The target is acyl carrier protein.

Target sequence: MLEQIKKMVADNLGVEESKITENASFKDDLGADSLDLFELTMALEDEYGIEIPSEDLEKIVTVGDVVEYVNAHKE

Starting antibody Fv, with heavy (HC) and light (LC) chains each numbered sequentially: VH: EVQLVESGGGLVQPKGSLKLSCAASGFTFSDYLMNWVRQAPGKGLEWVARISIAKFNSATYYADSVKDRFTISRDDSQSMLYLQMNNLKTEDTAMYYCVRRPVIELGYVVVSYFDYWGQGTLVTVSA VL: DIQMTQSTSSLSASLGDRVTISCRASQDISNYLNWYQQKPDGTVKVLIYYASNLQSGVPSRFSGSGSGTDYSLTISNLEQEDIATYFCQQTYRRPATFGGGTKLEIK

Computed backbone of the complex, before any changes:
Amino acid sequence: MLEQIKKMVADNLGVEESKITENASFKDDLGADSLDLFELTMALEDEYGIEIPSEDLEKIVTVGDVVEYVNAHKE
Amino acid sequence: EVQLVESGGGLVQPKGSLKLSCAASGFTFSDYLMNWVRQAPGKGLEWVARISIAKFNSATYYADSVKDRFTISRDDSQSMLYLQMNNLKTEDTAMYYCVRRPVIELGYVVVSYFDYWGQGTLVTVSA
Amino acid sequence: DIQMTQSTSSLSASLGDRVTISCRASQDISNYLNWYQQKPDGTVKVLIYYASNLQSGVPSRFSGSGSGTDYSLTISNLEQEDIATYFCQQTYRRPATFGGGTKLEIK
């Protein structure tokens, strides 16, 4: 799961997958803006069949947060 | 001044096709998510489709009611948004609006809304 | 999908009145609620976003309030130009859905 999420992040943010770590912050380390995060959540919803309400975007700060979120909400 | 001008509406028979256009001006079109929203006569508003910017491969999203029949697309060099509508049904009869959707921060929350709307183009699907 | 209900479909009021239009969501939407005005000629503009934030250029007689599942748009000191249909919209979960609209007329 982590490697799949790293690939999605790399593809959506246009960064090299090798630069993405579990503790990497989307905004501070990977240069994501609000539109990037909005779009990433749409891609995650489609890939994992989950719903991410708008309020939960604030809980998704690092790549590791995404892994935890998906694991907690997948089934 | 932000402007969105729809065209291409008209009368079409069921199972027919129609392509809508939206000409955008007054802003950097390529930076914005773009949407189609429709309103059946005497009814409320229904979101139809959304297209992302080129950074996200112009990813597309559709309402279930139009999925596999409608195709949203954009031409950033001409600042144009399109909606290809195939296999049209009478329930697709509506005014179709071209809509801009910014994503902004408000304090620590991320919000989005439909800030600019075109005046609409009418599509009538009738036998 | 989240259902948005505007229980009043049509409302008549006098110039200068204070008018309140209600909107209810089928679940908590945590203030992810917008209000739109559709004039009789069909033109649409946003009035309020995130429950209570006034869009730039919208008169201050418009205000939004509410939380959870229950939201309201208030127009103080009703003017002739406020003849329109008003729609709420949630953006908490996709797809973004609209209420059925409340048509406001002047007596």

All structures and binding outcomes described here are computed, not measured.

## Variant 1: Mostly light chain

What happens when HC I53F joins LC Y32E, Y92F and R93S? HC I53 grazes target L35, LC Y32 and Y92 hydrogen-bond to target S54, and LC R93 forms a salt bridge with target E51.

Predicted affinity falls sharply, so the starting design remains the template, the best so far on which each variant builds. No reliable pose emerges, but removing a positive charge and adding a negative one probably suits this acidic patch poorly.

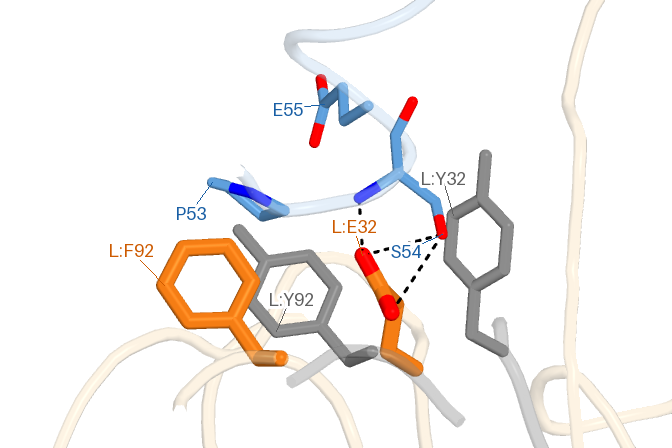
LC Y92F and Y32E beside target P53, S54 and E55, with old side chains gray, new ones orange and target residues blue. Each close-up shows one of several predicted models, with close polar atoms joined by dashes; the text counts only contacts that most of the models share.

## Variant 2: Threonine and valine

How does the pair HC V109T and LC Y92V fare? HC V109 brushes target E58, while LC Y92 rests on target P53 and bonds to S54 through its backbone.

This variant is predicted to bind better and becomes the template. HC T109 makes no lasting contact, and LC V92 keeps the backbone-to-backbone bond with target S54, suggesting that the ring is dispensable. HC V103 gains a backbone bond to target S34, and LC R93 packs against target E51. Neither substitution can be credited alone.

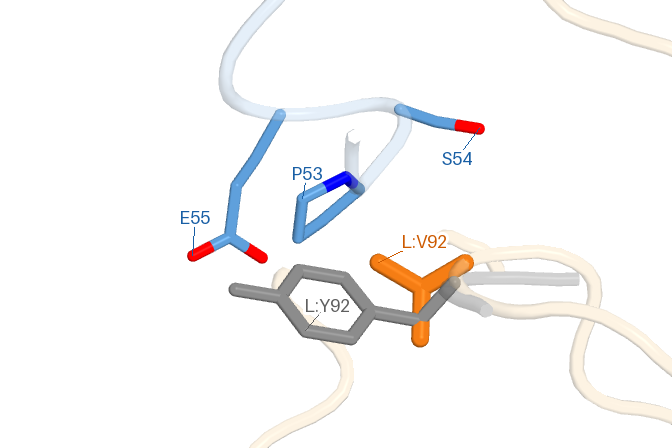
LC Y92V beside target P53, S54 and E55.

## Variant 3: Two polar contacts

HC S52 hydrogen-bonds to target E39, and HC E105 pairs with target K27. What follows from HC S52H and E105R?

Computed binding goes down steeply, and the complex cannot be placed with confidence. Arginine may repel the target lysine, and histidine may be too bulky for the serine's space.

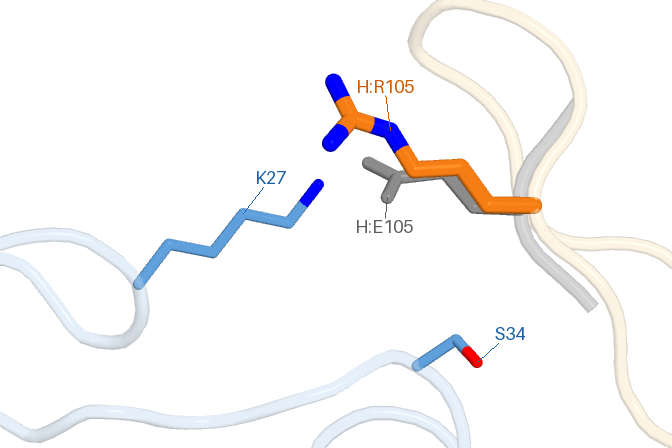
HC E105R near target K27 and S34, with the variant overlaid on the template's pose.

## Variant 4: Three charges and a ring

What do HC R50Y, K55V, F56I and E105Q do together? HC R50, K55 and E105 form salt bridges with target E39, D36 and K27, respectively, and HC F56 lies against target N12, L35, D36 and E39.

The variant scores far below the template, with no dependable structure. Giving up these charge pairs and a broad aromatic contact at once is the likely cost.

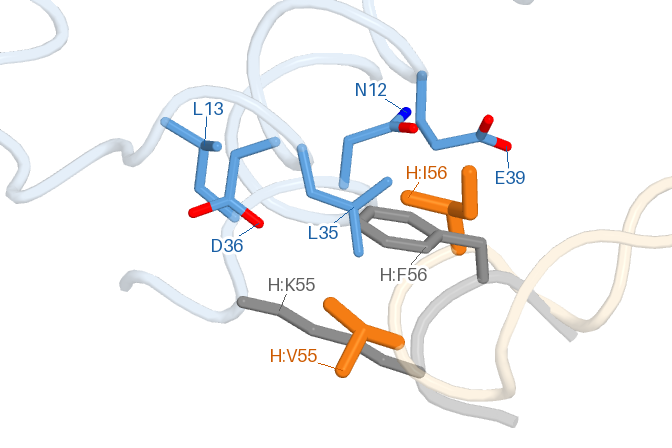
HC F56I and K55V overlaid on the template's pose, with target N12, L13, L35, D36 and E39.

## Variant 5: Toward negative charge

How does the complex respond to HC S52E, K55A and I104T with LC V92D? The old HC residues bond to target E39, pair with D36 and skim S34, respectively, while LC V92 holds the backbone of target S54.

It is predicted to bind much worse. The pose is uncertain, but both new carboxylates would lie near target acids, so repulsion plausibly compounds the loss of the lysine.

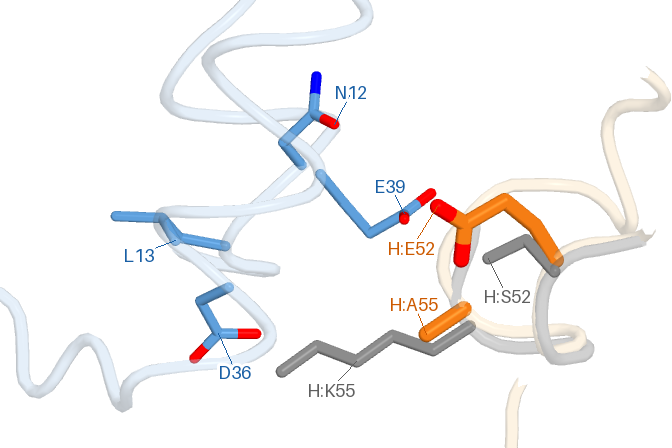
HC S52E and K55A overlaid on the template's pose, with target N12, L13, D36 and E39.

## Variant 6: Two shorter side chains

HC I104 only skims target S34, whereas LC Y32 covers target S54 and E55 and bonds to the S54 backbone. Where do HC I104A and LC Y32D lead?

Predicted affinity falls. HC A104 has no stable contact, and LC D32 hydrogen-bonds to target S54 but loses the ring's packing. HC E105 and T109 gain hydrogen bonds, while HC V103 and LC S30 lose theirs and HC Y61 leaves target M42. The new bonds apparently do not repay the losses.

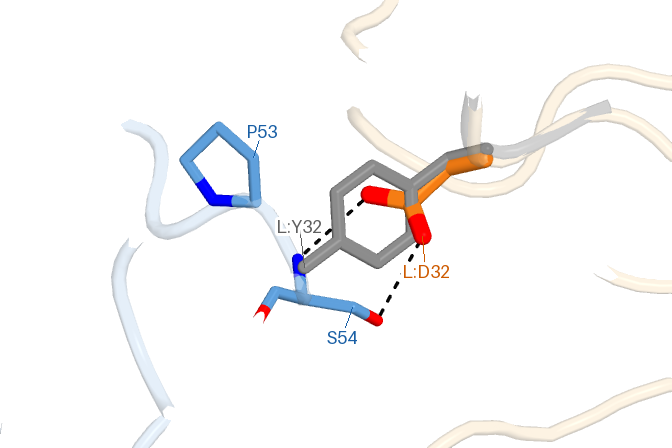
LC Y32D near target P53 and S54, with the old binder overlaid on the new pose.

## Variant 7: Two polar rings

What is the effect of HC L33H with I104Y? HC L33 sits against target L35 and F38, and HC I104 lies at the edge of target S34.

The pair is predicted to destabilize the complex greatly. HC H33 merely grazes target E39, HC Y104 hardly reaches target L35, and HC F56 loses its contact with that leucine. Despite some gains elsewhere, poorer coverage of this hydrophobic patch is the probable cause.

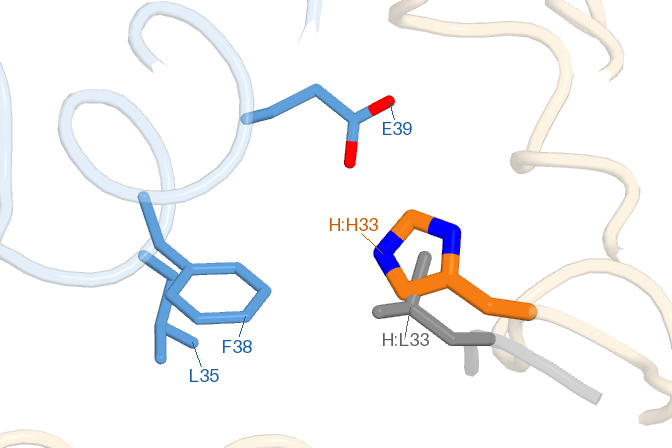
HC L33H beside target L35, F38 and E39.

## Variant 8: One more carbon each

HC V103 contacts target S34, L35 and F38, and HC S112 just reaches that same F38. What comes of HC V103I and S112T?

Computed binding is about the same, and the template stays. HC I103 keeps the packing but lacks the backbone bond to target S34. HC T112 remains marginal to target F38, while HC R50 gains contact with it. These small changes may cancel.

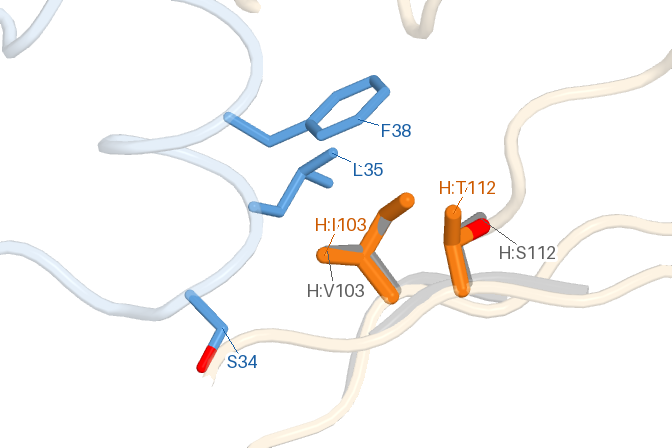
HC V103I and S112T beside target S34, L35 and F38.

## Variant 9: Two serines

What if the substitutions are HC S52V and S112G? The first serine bonds to target E39, and the second lightly touches target F38.

Predicted affinity drops a long way, leaving no trustworthy pose. Valine cannot supply the hydroxyl's hydrogen bond, and glycine may loosen CDR-H3, so either could contribute.

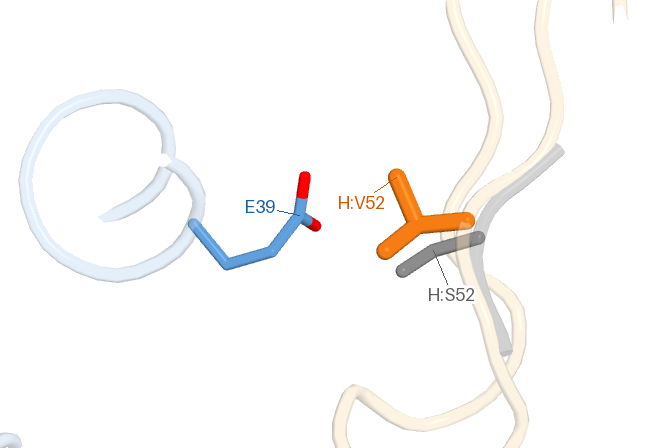
HC S52V near target E39, overlaid on the template's pose.

## Variant 10: Rings on both chains

How do HC F56H and I104H combine with LC Y32R and R93Y? HC F56 spans target N12, L35, D36 and E39, and HC I104 brushes target S34. LC Y32 covers target S54 and E55, and LC R93 pairs with target E51.

The combination scores far below the template. HC H56 bonds to target D36 but leaves N12, HC H104 stays peripheral, and LC R32 pairs with target E58 but releases S54. LC Y93 retains packing without the salt bridge, and HC R50 loses its bridge to target E39. The new polar contacts seem worth less than those surrendered.

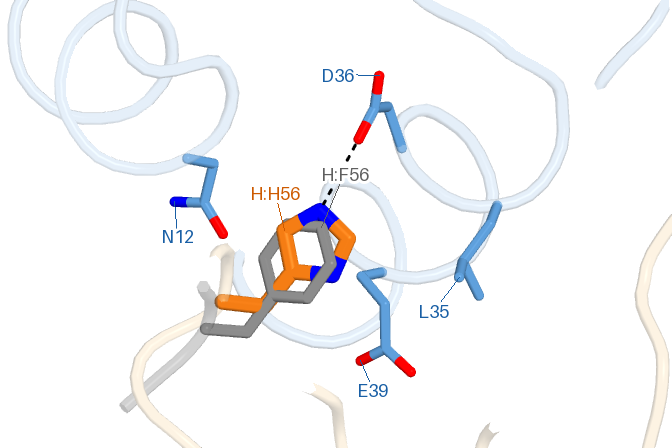
HC F56H beside target N12, L35, D36 and E39.

## Variant 11: Trading ring and charge

HC F56 lies across target L35 and its polar neighbors, while LC R93 meets target E51 and P53. What results from HC F56R and LC R93F?

Computed binding goes far down, and no clear pose is found. Arginine might seem suited to target D36 and E39, but it may cover L35 less well than a ring. Phenylalanine, meanwhile, cannot form a salt bridge with target E51.

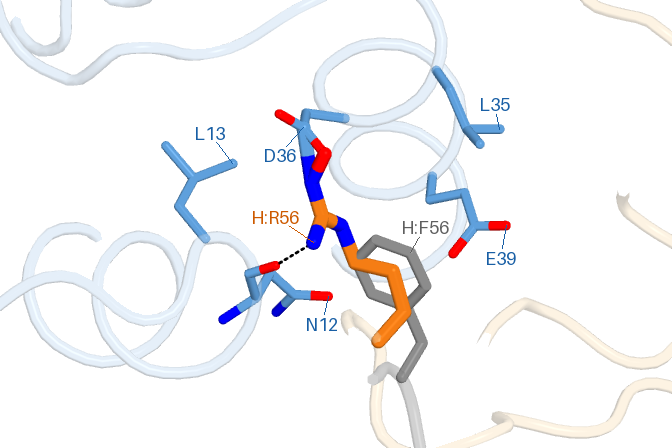
HC F56R with target N12, L13, L35, D36 and E39.

## Variant 12: Toward positive charge

How does this acidic target take HC V110K and LC Y32R? HC V110 nestles against target S34 and L57, and LC Y32 against target S54 and E55.

The variant is predicted to bind far worse and has no convincing pose. A complementary overall charge probably cannot replace local fit, particularly where lysine would face a leucine.

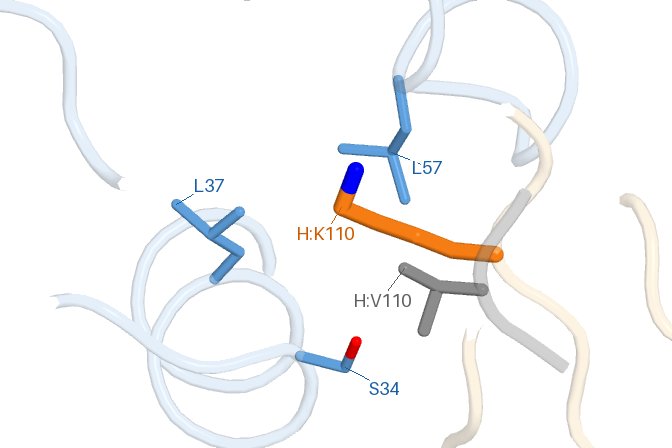
HC V110K with target S34, L37 and L57.

## Variant 13: Both ends of CDR-H3

HC R101 and S112 each make only glancing contact with target F38. What changes with HC R101F and S112T?

Predicted affinity rises, and this variant becomes the template. Both new side chains press against target F38, as does HC R50, which gives up its salt bridge to target E39. LC R94 trades its bridge to target D46 for a bond to the I52 backbone. Enclosing the target's ring likely drives the gain. Since HC S112T brings no benefit alongside V103I, the phenylalanine probably matters, though it is never tested alone.

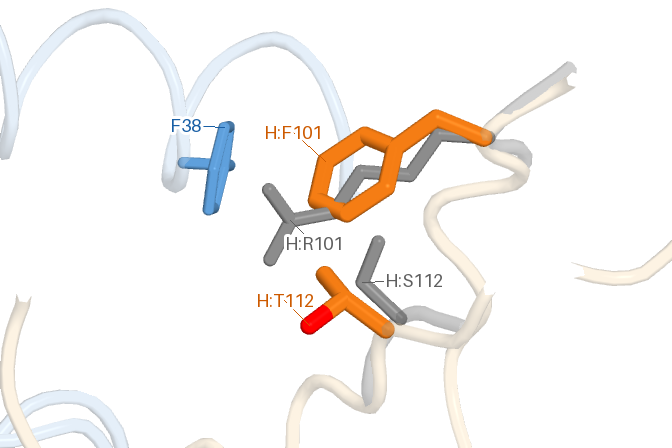
HC R101F and S112T around target F38.

## Variant 14: Changes in three loops

What do HC S52N, K55G and T109R bring with LC V92D? The old HC residues bond to target E39, pair with D36 and graze E58, respectively. LC V92 bonds to target S54 and now also touches E55.

The set is predicted to destabilize the complex severely, and its geometry is unresolved. As in variant 5, the trouble may lie in replacing the small serine, removing the lysine or placing aspartate near target E55.

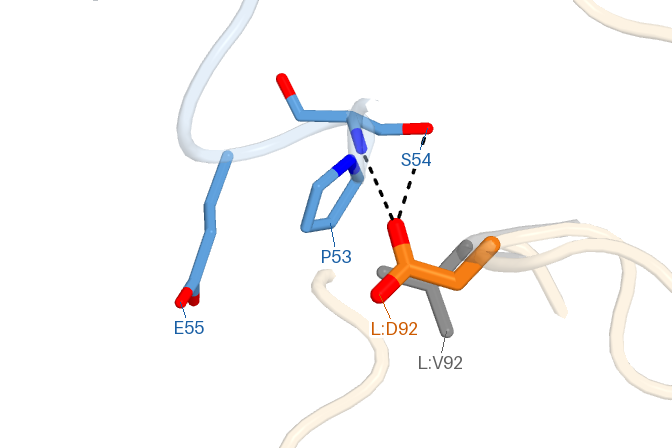
LC V92D with target P53, S54 and E55.

## Variant 15: Two arginines and two aliphatics

HC L33 and R50 both contact target F38, HC L33 and, faintly, I53 touch target L35, and LC R93 pairs with target E51. How do HC L33V, R50E and I53N fare with LC R93A?

They score far below the template. HC V33 keeps target L35 but loses F38, and HC E50 meets target M42 while bringing its charge close to E39. HC N53 remains marginal, and LC A93 makes no consistent contact. Reduced packing, repulsion and the missing salt bridge could all contribute.

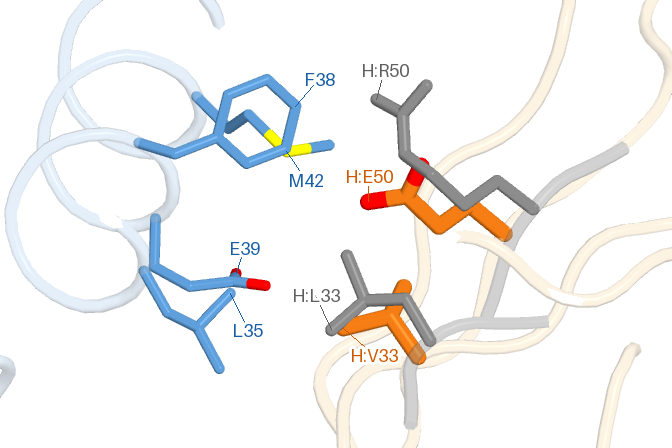
HC L33V and R50E beside target L35, F38, E39 and M42.

## Variant 16: Glutamine and lysine

What happens with HC F56Q and LC V92K? The ring covers target N12, L35, D36 and E39, and the valine adjoins target S54 and E55.

Computed binding goes down heavily, and the antibody docks differently. HC Q56 now bonds to target D33, and LC K92 lies against target M42. The shift suggests that one or both old residues help set the original orientation.

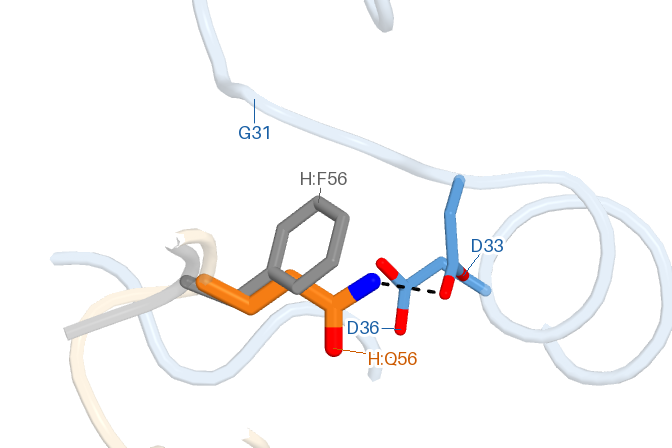
HC F56Q near target G31, D33 and D36, with the old binder overlaid on the new pose.

## Variant 17: Around the rim

What is the result of HC S58Y, P102A and T109L with LC T91S? HC S58 and P102 have no persistent target contact, HC T109 brushes target E58, and the LC T91 backbone bonds to target S54.

The variant is predicted to bind better, and all four substitutions are kept. HC L109 rests against target E58, HC V110 gains contact with target L37, and LC S91 preserves the backbone bond. Added packing may explain the gain, although HC Y58 and A102, still without steady contacts, could act through loop shape.

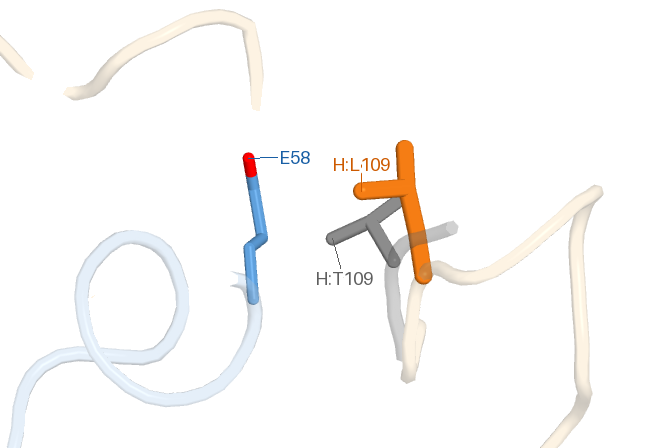
HC T109L beside target E58.

## What the predictions favor

Variant 17 is the best design overall and is predicted to bind far better than the start. It carries HC S58Y, R101F, P102A, V109L and S112T, with LC T91S and Y92V.

Final sequence: VH: EVQLVESGGGLVQPKGSLKLSCAASGFTFSDYLMNWVRQAPGKGLEWVARISIAKFNYATYYADSVKDRFTISRDDSQSMLYLQMNNLKTEDTAMYYCVRFAVIELGYLVVTYFDYWGQGTLVTVSA VL: DIQMTQSTSSLSASLGDRVTISCRASQDISNYLNWYQQKPDGTVKVLIYYASNLQSGVPSRFSGSGSGTDYSLTISNLEQEDIATYFCQQSVRRPATFGGGTKLEIK

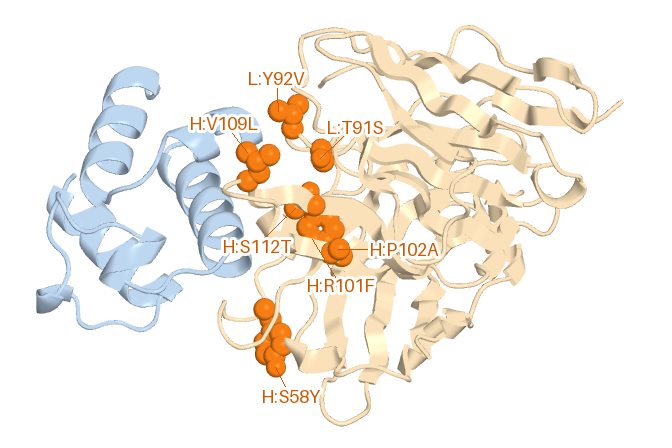
The whole final complex, with the target pale blue, the binder pale orange and side chains that differ from the start as orange spheres.

The predictions favor largely nonpolar cover over target L35 and F38: aromatic rings at HC 56 and 101, leucine at HC 33, valine or isoleucine at HC 103, and threonine at HC 112. Aliphatic side chains at HC 109 and 110 extend the packing to target L37, L57 and E58.

Around that core, they favor well-placed polar partners. HC K55, LC R93 and LC R94 offer positive charges to target D36, E51 and E45, HC E105 answers target K27, and HC S52 offers a small hydroxyl to target E39. Target S54 is held by LC Y32 and by the backbones of LC 91 and 92, where small, uncharged side chains suffice.

They argue against acids near the target's acids, polar or charged replacements for the hydrophobic contacts, and changes to HC S52, HC F56 or LC Y32. Because every variant combines substitutions, these preferences are inferences from recurring patterns.